Fitting a minibinder to Bacteriocin UviA

The site on Bacteriocin UviA considered here is a mostly helical surface where leucines and aromatic rings lie close to acidic and basic side chains. A binder has to cover the oily parts while leaving each nearby charge either a partner or access to water.

The target sequence: MIVDLIVLSQAGSSEATLELIHKFDPLLKKYAYKLYYEDAYNDLVADFIELLKNIRTDTISSCEGSLVSYIAKAVRNSYIKRSIAHSRQRNFIPYSAFDESELYRLEAESATVDETTTLDLCEIGSVLTEAELSVIKMLYFSGYTVNEVALSHGISRQAVNQMKKRALLKLRKWLGQA

The starting 76-residue minibinder: SSEEIEKLVKELVEAVKRGDEEEVEELLRKLVEAYKKYPSEEEAYAERRRLLKEQLGDSKLYIRVIIRFILRYEEQ

The predicted pose of the binder on its target:
């Protein structure tokens, strides 16, 4: 059934494309909510439509569960890439460049979406420096690569790896004291 | 496979809830091995950690389990 909709969508059926968007809407909305920017949903929908164009239906299992898992993984990948791009934009623009309305909106969106993750990370935040916590958060909680962390922080990959090693030693000590 | 990892995560959550530290360590080792077989690890990380957070419900316990996973992952 989903395979049939994908074939029709690739043949130009707008109705099949809309039905597929509707079936995956809960997933698209979940990741759009996590991205925290105004056009996130539309960006993920555009990525989803592009994904549909590129799926090889002659090489994918006809098992609907396997196809759904494949699509869900691809949507998550789009989310990760958009999260990295959006994070770099915020880190590049200093707070003084934002008006009060934009800063309030960014803080509110961050609080409502990341509040449990931010709260959860506070415990290890008292053990790590701010830089070390940022590296751990980006690598292991947000899915960034070492290269992407290095670019985000304006430092070398070697410096990121050194910070990672120091942070992991501190966390090992923290677990052992526990 | 994705199915193997999801089964291991569910078993890990149950072992953590029971407080079975020997089983937790064994499942963490298996989970690390399963993740290292994945061709793209970054794509799976956040969703698997979110599932652990949702099922455990205790932010201190969730964070400790995730840190134990990270440390084992980097040791192998």
């Amino acid at each position: 059934m989903i395979v049939d909709l994908i074939v029709l969508s690739q043949a130009g059926s707008s109705e099949a494309t809309l039905e597929l968007i509707h079936k995956f809407d809960p997933l698209l909305k979940k990741y759009a909510y996590k991205l925290y920017y105004e056009d996130a949903y539309n960006d993920l929908v555009a990525d989803f439509i592009e994904l549909l164009k590129n799926i090889r239906t002659d090489t994918i299992s006809s098992c609907e569960g396997s196809l759904v898992s494949y699509i869900a993984k691809a949507v998550r990948n789009s989310y990760i890439k958009r999260s990295i791009a959006h994070s770099r934009q915020r880190n590049f623009i200093p707070y003084s460049a934002f008006d009060e309305s934009e800063l309030y909106r960014l803080e509110a969106e961050s609080a409502t979406v990341d509040e449990t993750t931010t709260l959860d990370l506070c415990e290890i935040g008292s053990v790590l420096t701010e830089a070390e916590l940022s590296v751990i958060k980006m690598l292991y909680f947000s899915g960034y690569t070492v290269n992407e962390v290095a670019l985000s922080h304006g430092i070398s990959r070697q410096a990121v790896n050194q910070m990672k090693k120091r942070a992991l030693l501190k966390l090992r000590k923290w677990l052992g004291q526990a | 496979s994705s199915e193997e990892i999801e089964k291991l995560v569910k078993e890990l959550v149950e072992a953590v809830k029971r407080g079975d530290e020997e089983e937790v360590e064994e499942l963490l080792r298996k989970l690390v091995e399963a993740y290292k077989k994945y061709p793209s690890e970054e794509e799976a990380y956040a969703e698997r950690r979110r599932l652990l957070k949702e099922q455990l419900g205790d932010s201190k316990l969730y964070i400790r389990v995730i840190i134990r996973f990270i440390l084992r992952y980097e040791e192998q």

All the structures here are computed, and every outcome is an assessment of a predicted interface rather than a measurement.

The binder uses its third and fourth helices. Its I63, I66, I67, I70 and L71 lie across the target's nonpolar surface, flanked by salt bridges from binder K53, E74 and E75 to target D120, K164 and R172, respectively. Each round alters the working design, the best so far, and is compared with it. Substitutions always refer to the binder.

The first round tries E47L, at a third-helix glutamate with no lasting target contact. The variant outperforms in silico and becomes the working design. The leucine makes no contact either, but the binder repositions and its I63 reaches target L121, so the benefit may be indirect.

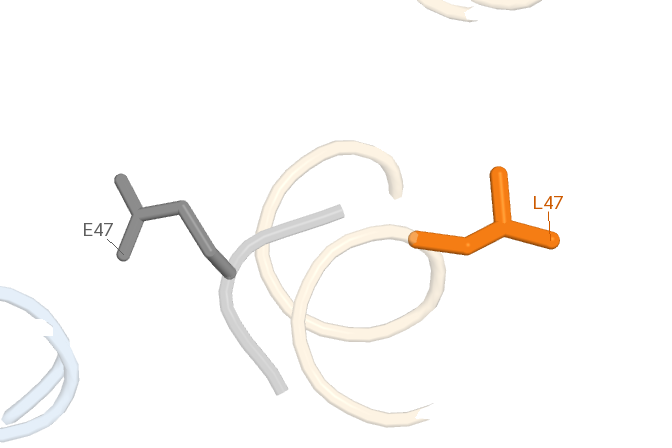
E47L in overlay, with no target residue close enough to draw; close-ups show old side chains in gray, new ones in orange and target residues in blue. Only one of the repeated predictions is pictured each time, with dashes for its possible hydrogen bonds; only those that persist from model to model count as bonds in the text.

I66F replaces a fourth-helix isoleucine resting on target F141. The prediction is about level, so isoleucine stays. The ring adds target Y140, but binder I67 loses target W174, which may offset the gain.

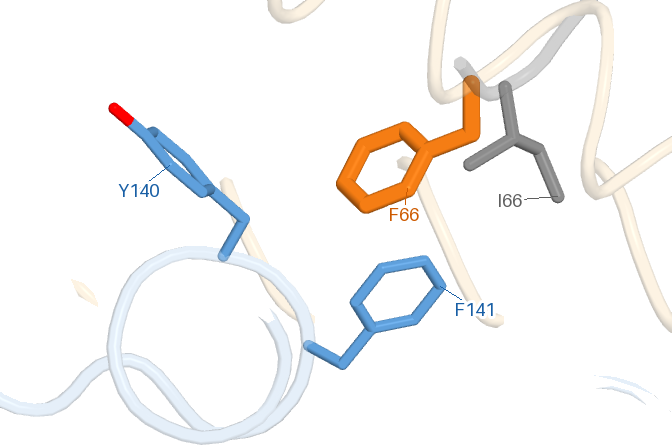
I66F in overlay, with target Y140 and F141.

Next, E41T changes a third-helix residue without steady contacts, while E74Q changes the glutamate that hydrogen-bonds to target Y140, lies against Y140 and L168, and pairs with K164. This version is expected to be a weaker binder. T41 finds no partner, and Q74 keeps the hydrogen bond but loses the salt bridge, a plausible cost of removing the charge.

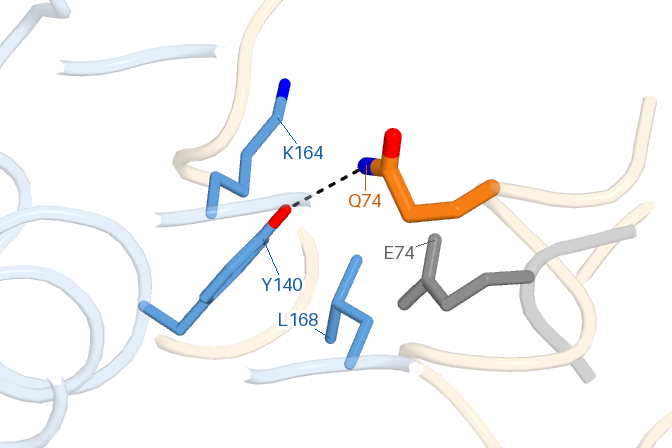
E74Q with target Y140, K164 and L168.

E41H and I66Y revisit the free glutamate and the isoleucine on target F141. Together they come out ahead in the prediction, and both are kept. H41 has no steady contact, whereas Y66 lies against target Y140 and F141 and hydrogen-bonds to the Y140 backbone. That bond, unavailable to phenylalanine, is a likely contributor, though the histidine's share is unknown.

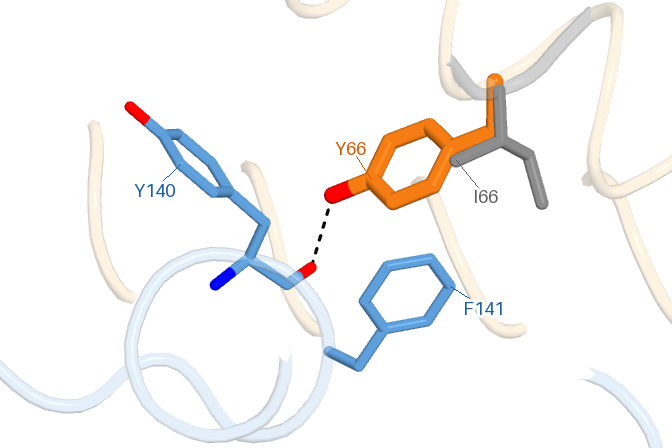
I66Y in overlay, with target Y140 and F141.

K53E reverses the charge paired with target D120, and I70L reshapes a side chain touching target Y140. The combination underperforms in silico. L70 still meets Y140, but E53 has no regular partner. An acid probably suits this acidic neighborhood poorly, although the leucine may also matter.

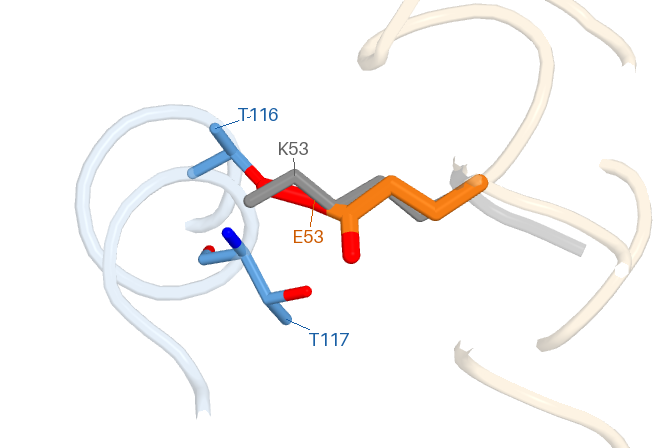
K53E in overlay, with target T116 and T117.

L56K alters a loop residue with no lasting contact, and I63F enlarges one lying on target D120 and F141. The result is a computed tie, and neither is adopted. K56 stays free, while F63 adds target L121, I124 and W174. Broader contact brings no clear benefit on this background.

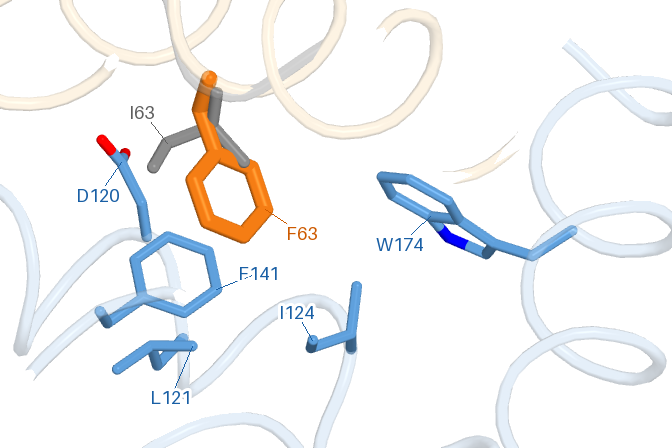
I63F in overlay, with target D120, L121, I124, F141 and W174.

A46L enlarges a third-helix alanine that has no steady partner. Predicted binding hardly changes, so alanine remains. The leucine also fails to engage the target consistently.

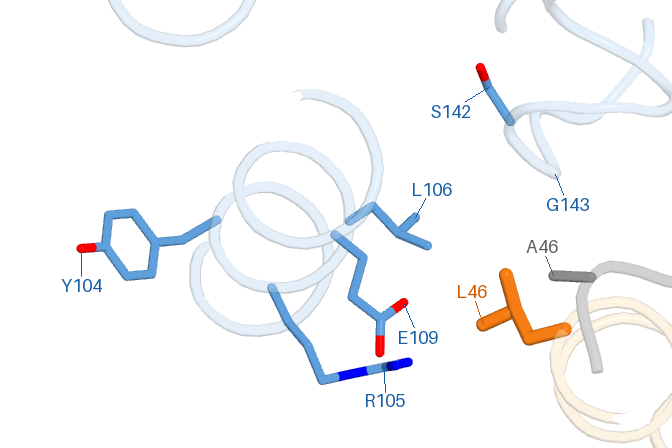
A46L with target Y104, R105, L106, E109, S142 and G143.

E42N changes a glutamate that leans on T145 in a target loop. Performance in silico is about the same, and the glutamate stays. Asparagine touches target G143 instead, apparently trading one peripheral contact for another.

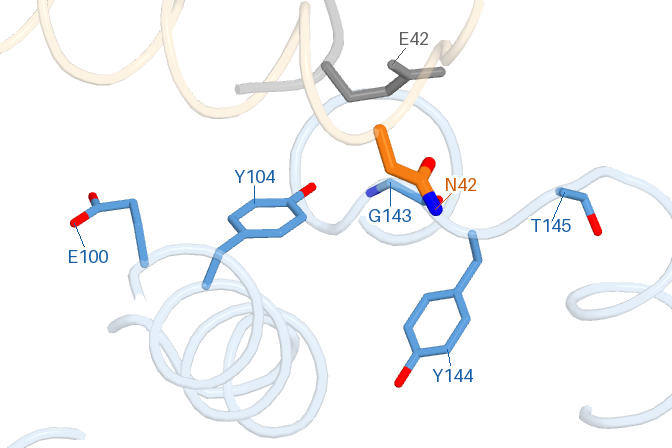
E42N with target E100, Y104, G143, Y144 and T145.

E42G strips that same side chain, while I67D replaces an isoleucine nestled against target F141, L171, W174 and L175. The pair comes out far behind in the prediction, with no reliable bound arrangement. Burying a carboxylate among nonpolar groups is the likely problem, though glycine may also loosen the third helix.

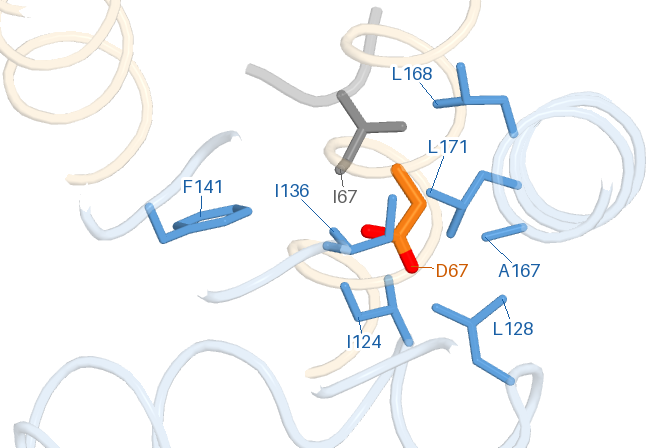
I67D in overlay, with target I124, L128, I136, F141, A167, L168 and L171.

L47E restores the original glutamate alongside R48M, at neighboring positions that both lack steady contacts. This variant is expected to be a stronger binder and becomes the working design. Neither new residue engages the target, but the binder shifts and its R49 gains a hydrogen bond to the target's Y140 backbone. The effect seems indirect, and the earlier leucine is dispensable in this setting.

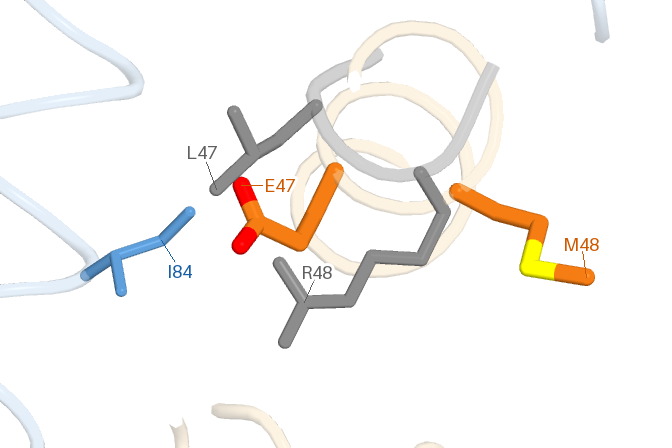
L47E and R48M in overlay, with target I84.

L71F enlarges the fourth-helix leucine lying on target L168 and R172, while E74Q again neutralizes the partner of target K164. The variant underperforms badly in silico. F71 adds target L171 and L175, but the K164 salt bridge disappears and binder I67 loses target W174. Crowding by the ring may compound the loss of charge.

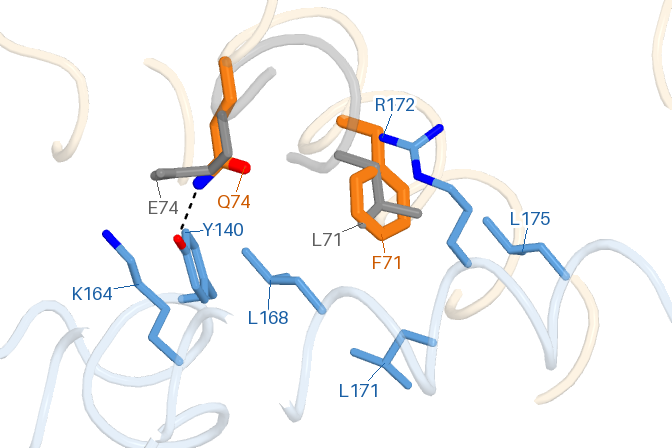
L71F and E74Q with target Y140, K164, L168, L171, R172 and L175.

R49I replaces the arginine that touches target F141 and bonds to the Y140 backbone, and L71Y replaces the leucine on target L168 and R172. The prediction puts this pair behind. I49 keeps F141 but cannot make the hydrogen bond. Y71 hydrogen-bonds to R172 yet leaves L168, and binder E75 loses its salt bridge to R172. Either substitution could be responsible.

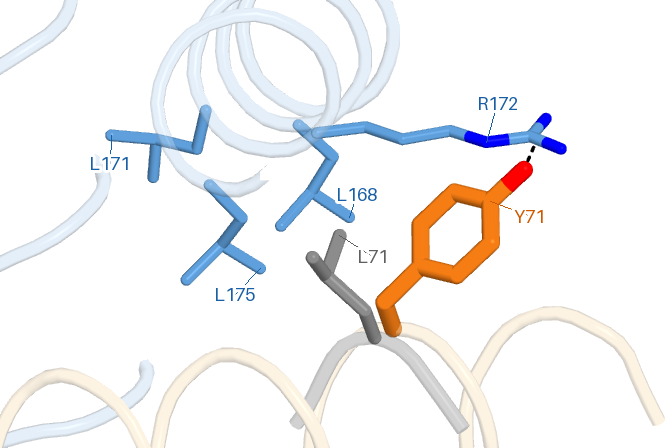
L71Y with target L168, L171, R172 and L175.

Y45E swaps a third-helix ring resting on target Y140 for an acid, while L71F again changes the leucine beside target L168. A much weaker binder is expected. No dependable placement emerges, so lost aromatic contact and extra bulk both remain possible causes.

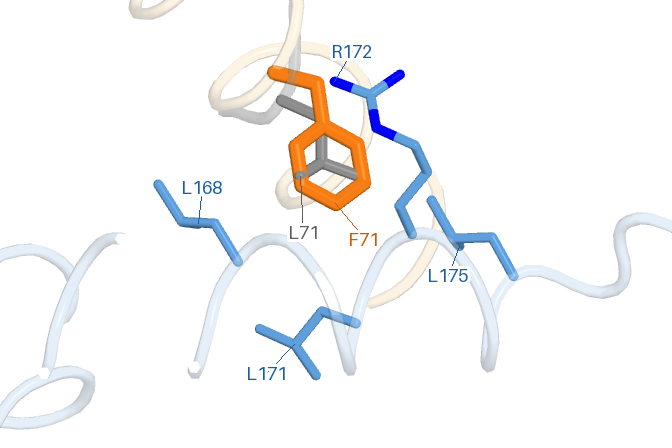
L71F with target L168, L171, R172 and L175.

Y66W, on its own, replaces the tyrosine that touches target Y140 and F141 and bonds to the Y140 backbone. It underperforms in silico. Tryptophan retains the bond and F141, but no longer rests on Y140, and the binder shifts. The larger ring may simply fit less well.

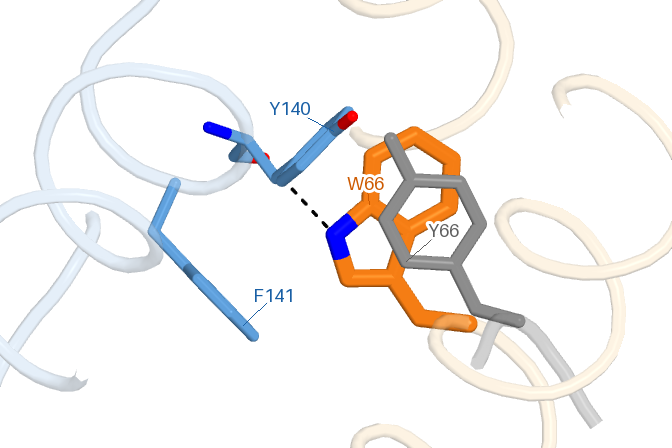
Y66W with target Y140 and F141.

Y45D and I70V both shrink side chains lying on target Y140. They come out behind in the prediction. V70 keeps its contact, while D45 only grazes target L139 and Y140, suggesting that thinner coverage of this ring is costly.

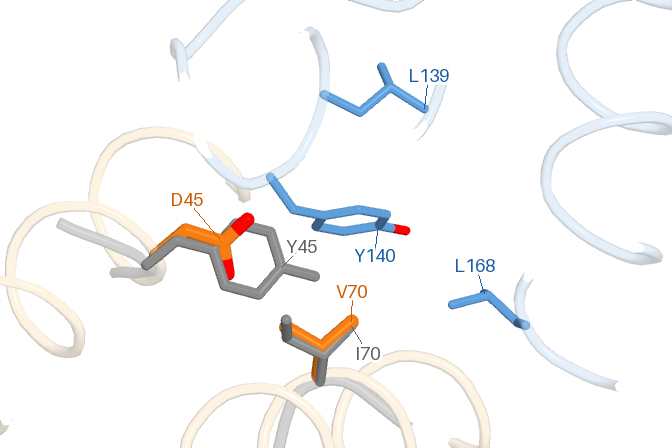
I70V and Y45D with target L139, Y140 and L168.

L56K and I63F return, again replacing the free loop leucine and the isoleucine on target D120 and F141. This time they outperform in silico and are kept. K56 remains unengaged, F63 again adds target L121, I124 and W174, and an unfavorable approach between binder D58 and target D120 disappears. That repulsion arose with L47E and R48M, so relieving it may explain why the same pair now helps.

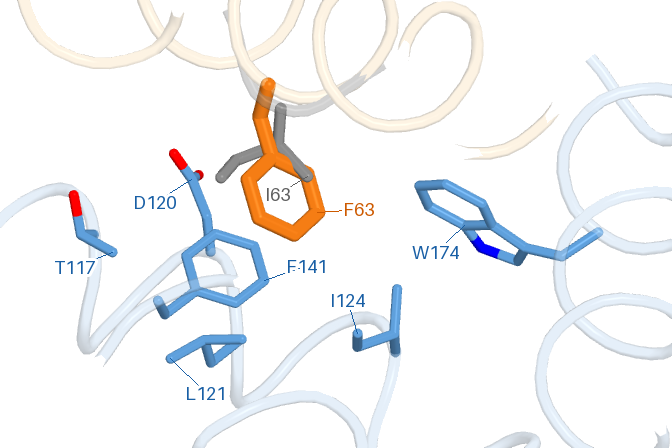
I63F with target T117, D120, L121, I124, F141 and W174.

Y66D replaces the tyrosine on target F141 and the Y140 backbone, and L71R replaces the leucine on target L168 and R172. The variant falls far behind in the prediction, and no trustworthy complex results. Both put charge against nonpolar surface, and the arginine would probably also repel R172.

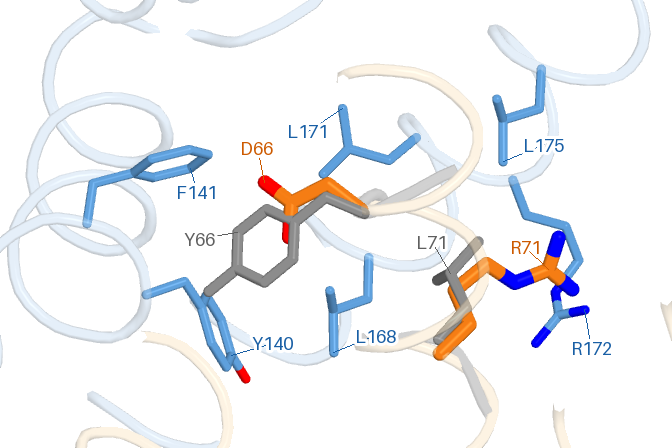
L71R and Y66D in overlay, with target Y140, F141, L168, L171, R172 and L175.

The best design overall carries E41H, R48M, L56K, I63F and I66Y, with position 47 back to glutamate. It is expected to be a much stronger binder than the starting design, and its interface is modelled with confidence.

Its sequence: SSEEIEKLVKELVEAVKRGDEEEVEELLRKLVEAYKKYPSHEEAYAEMRRLLKEQKGDSKLYFRVYIRFILRYEEQ

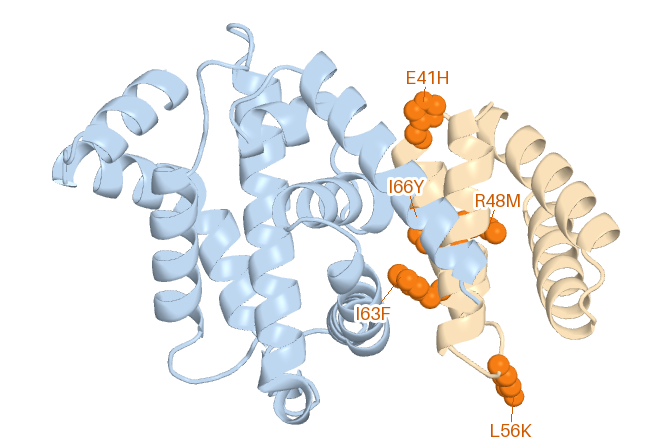
The final complex, with the target pale blue, the binder pale orange and side chains that differ from the start as orange spheres.

The predictions favor a nonpolar core along the binder's fourth helix: phenylalanine at 63 reaching target L121, I124, F141 and W174, isoleucine at 67 against L171, W174 and L175, and leucine at 71 on L168. Around target Y140 and F141, they favor tyrosine at binder position 66 and arginine at 49, both bonding to the Y140 backbone, with binder Y45 and I70 covering the Y140 ring. At the edges, they favor complementary charges: binder E74 and E75 facing target K164 and R172, and binder K53, K60 and R64 facing the acidic stretch from target D114 to E123.

They disfavor tryptophan at binder position 66. With less certainty, because these changes came in pairs, they also disfavor charges in the core, aromatic rings at 71, acids at 45 or 53, and a neutral residue at 74. Positions away from the interface can still affect the modelled fit, so a substitution that ties on one background may be worth trying on another.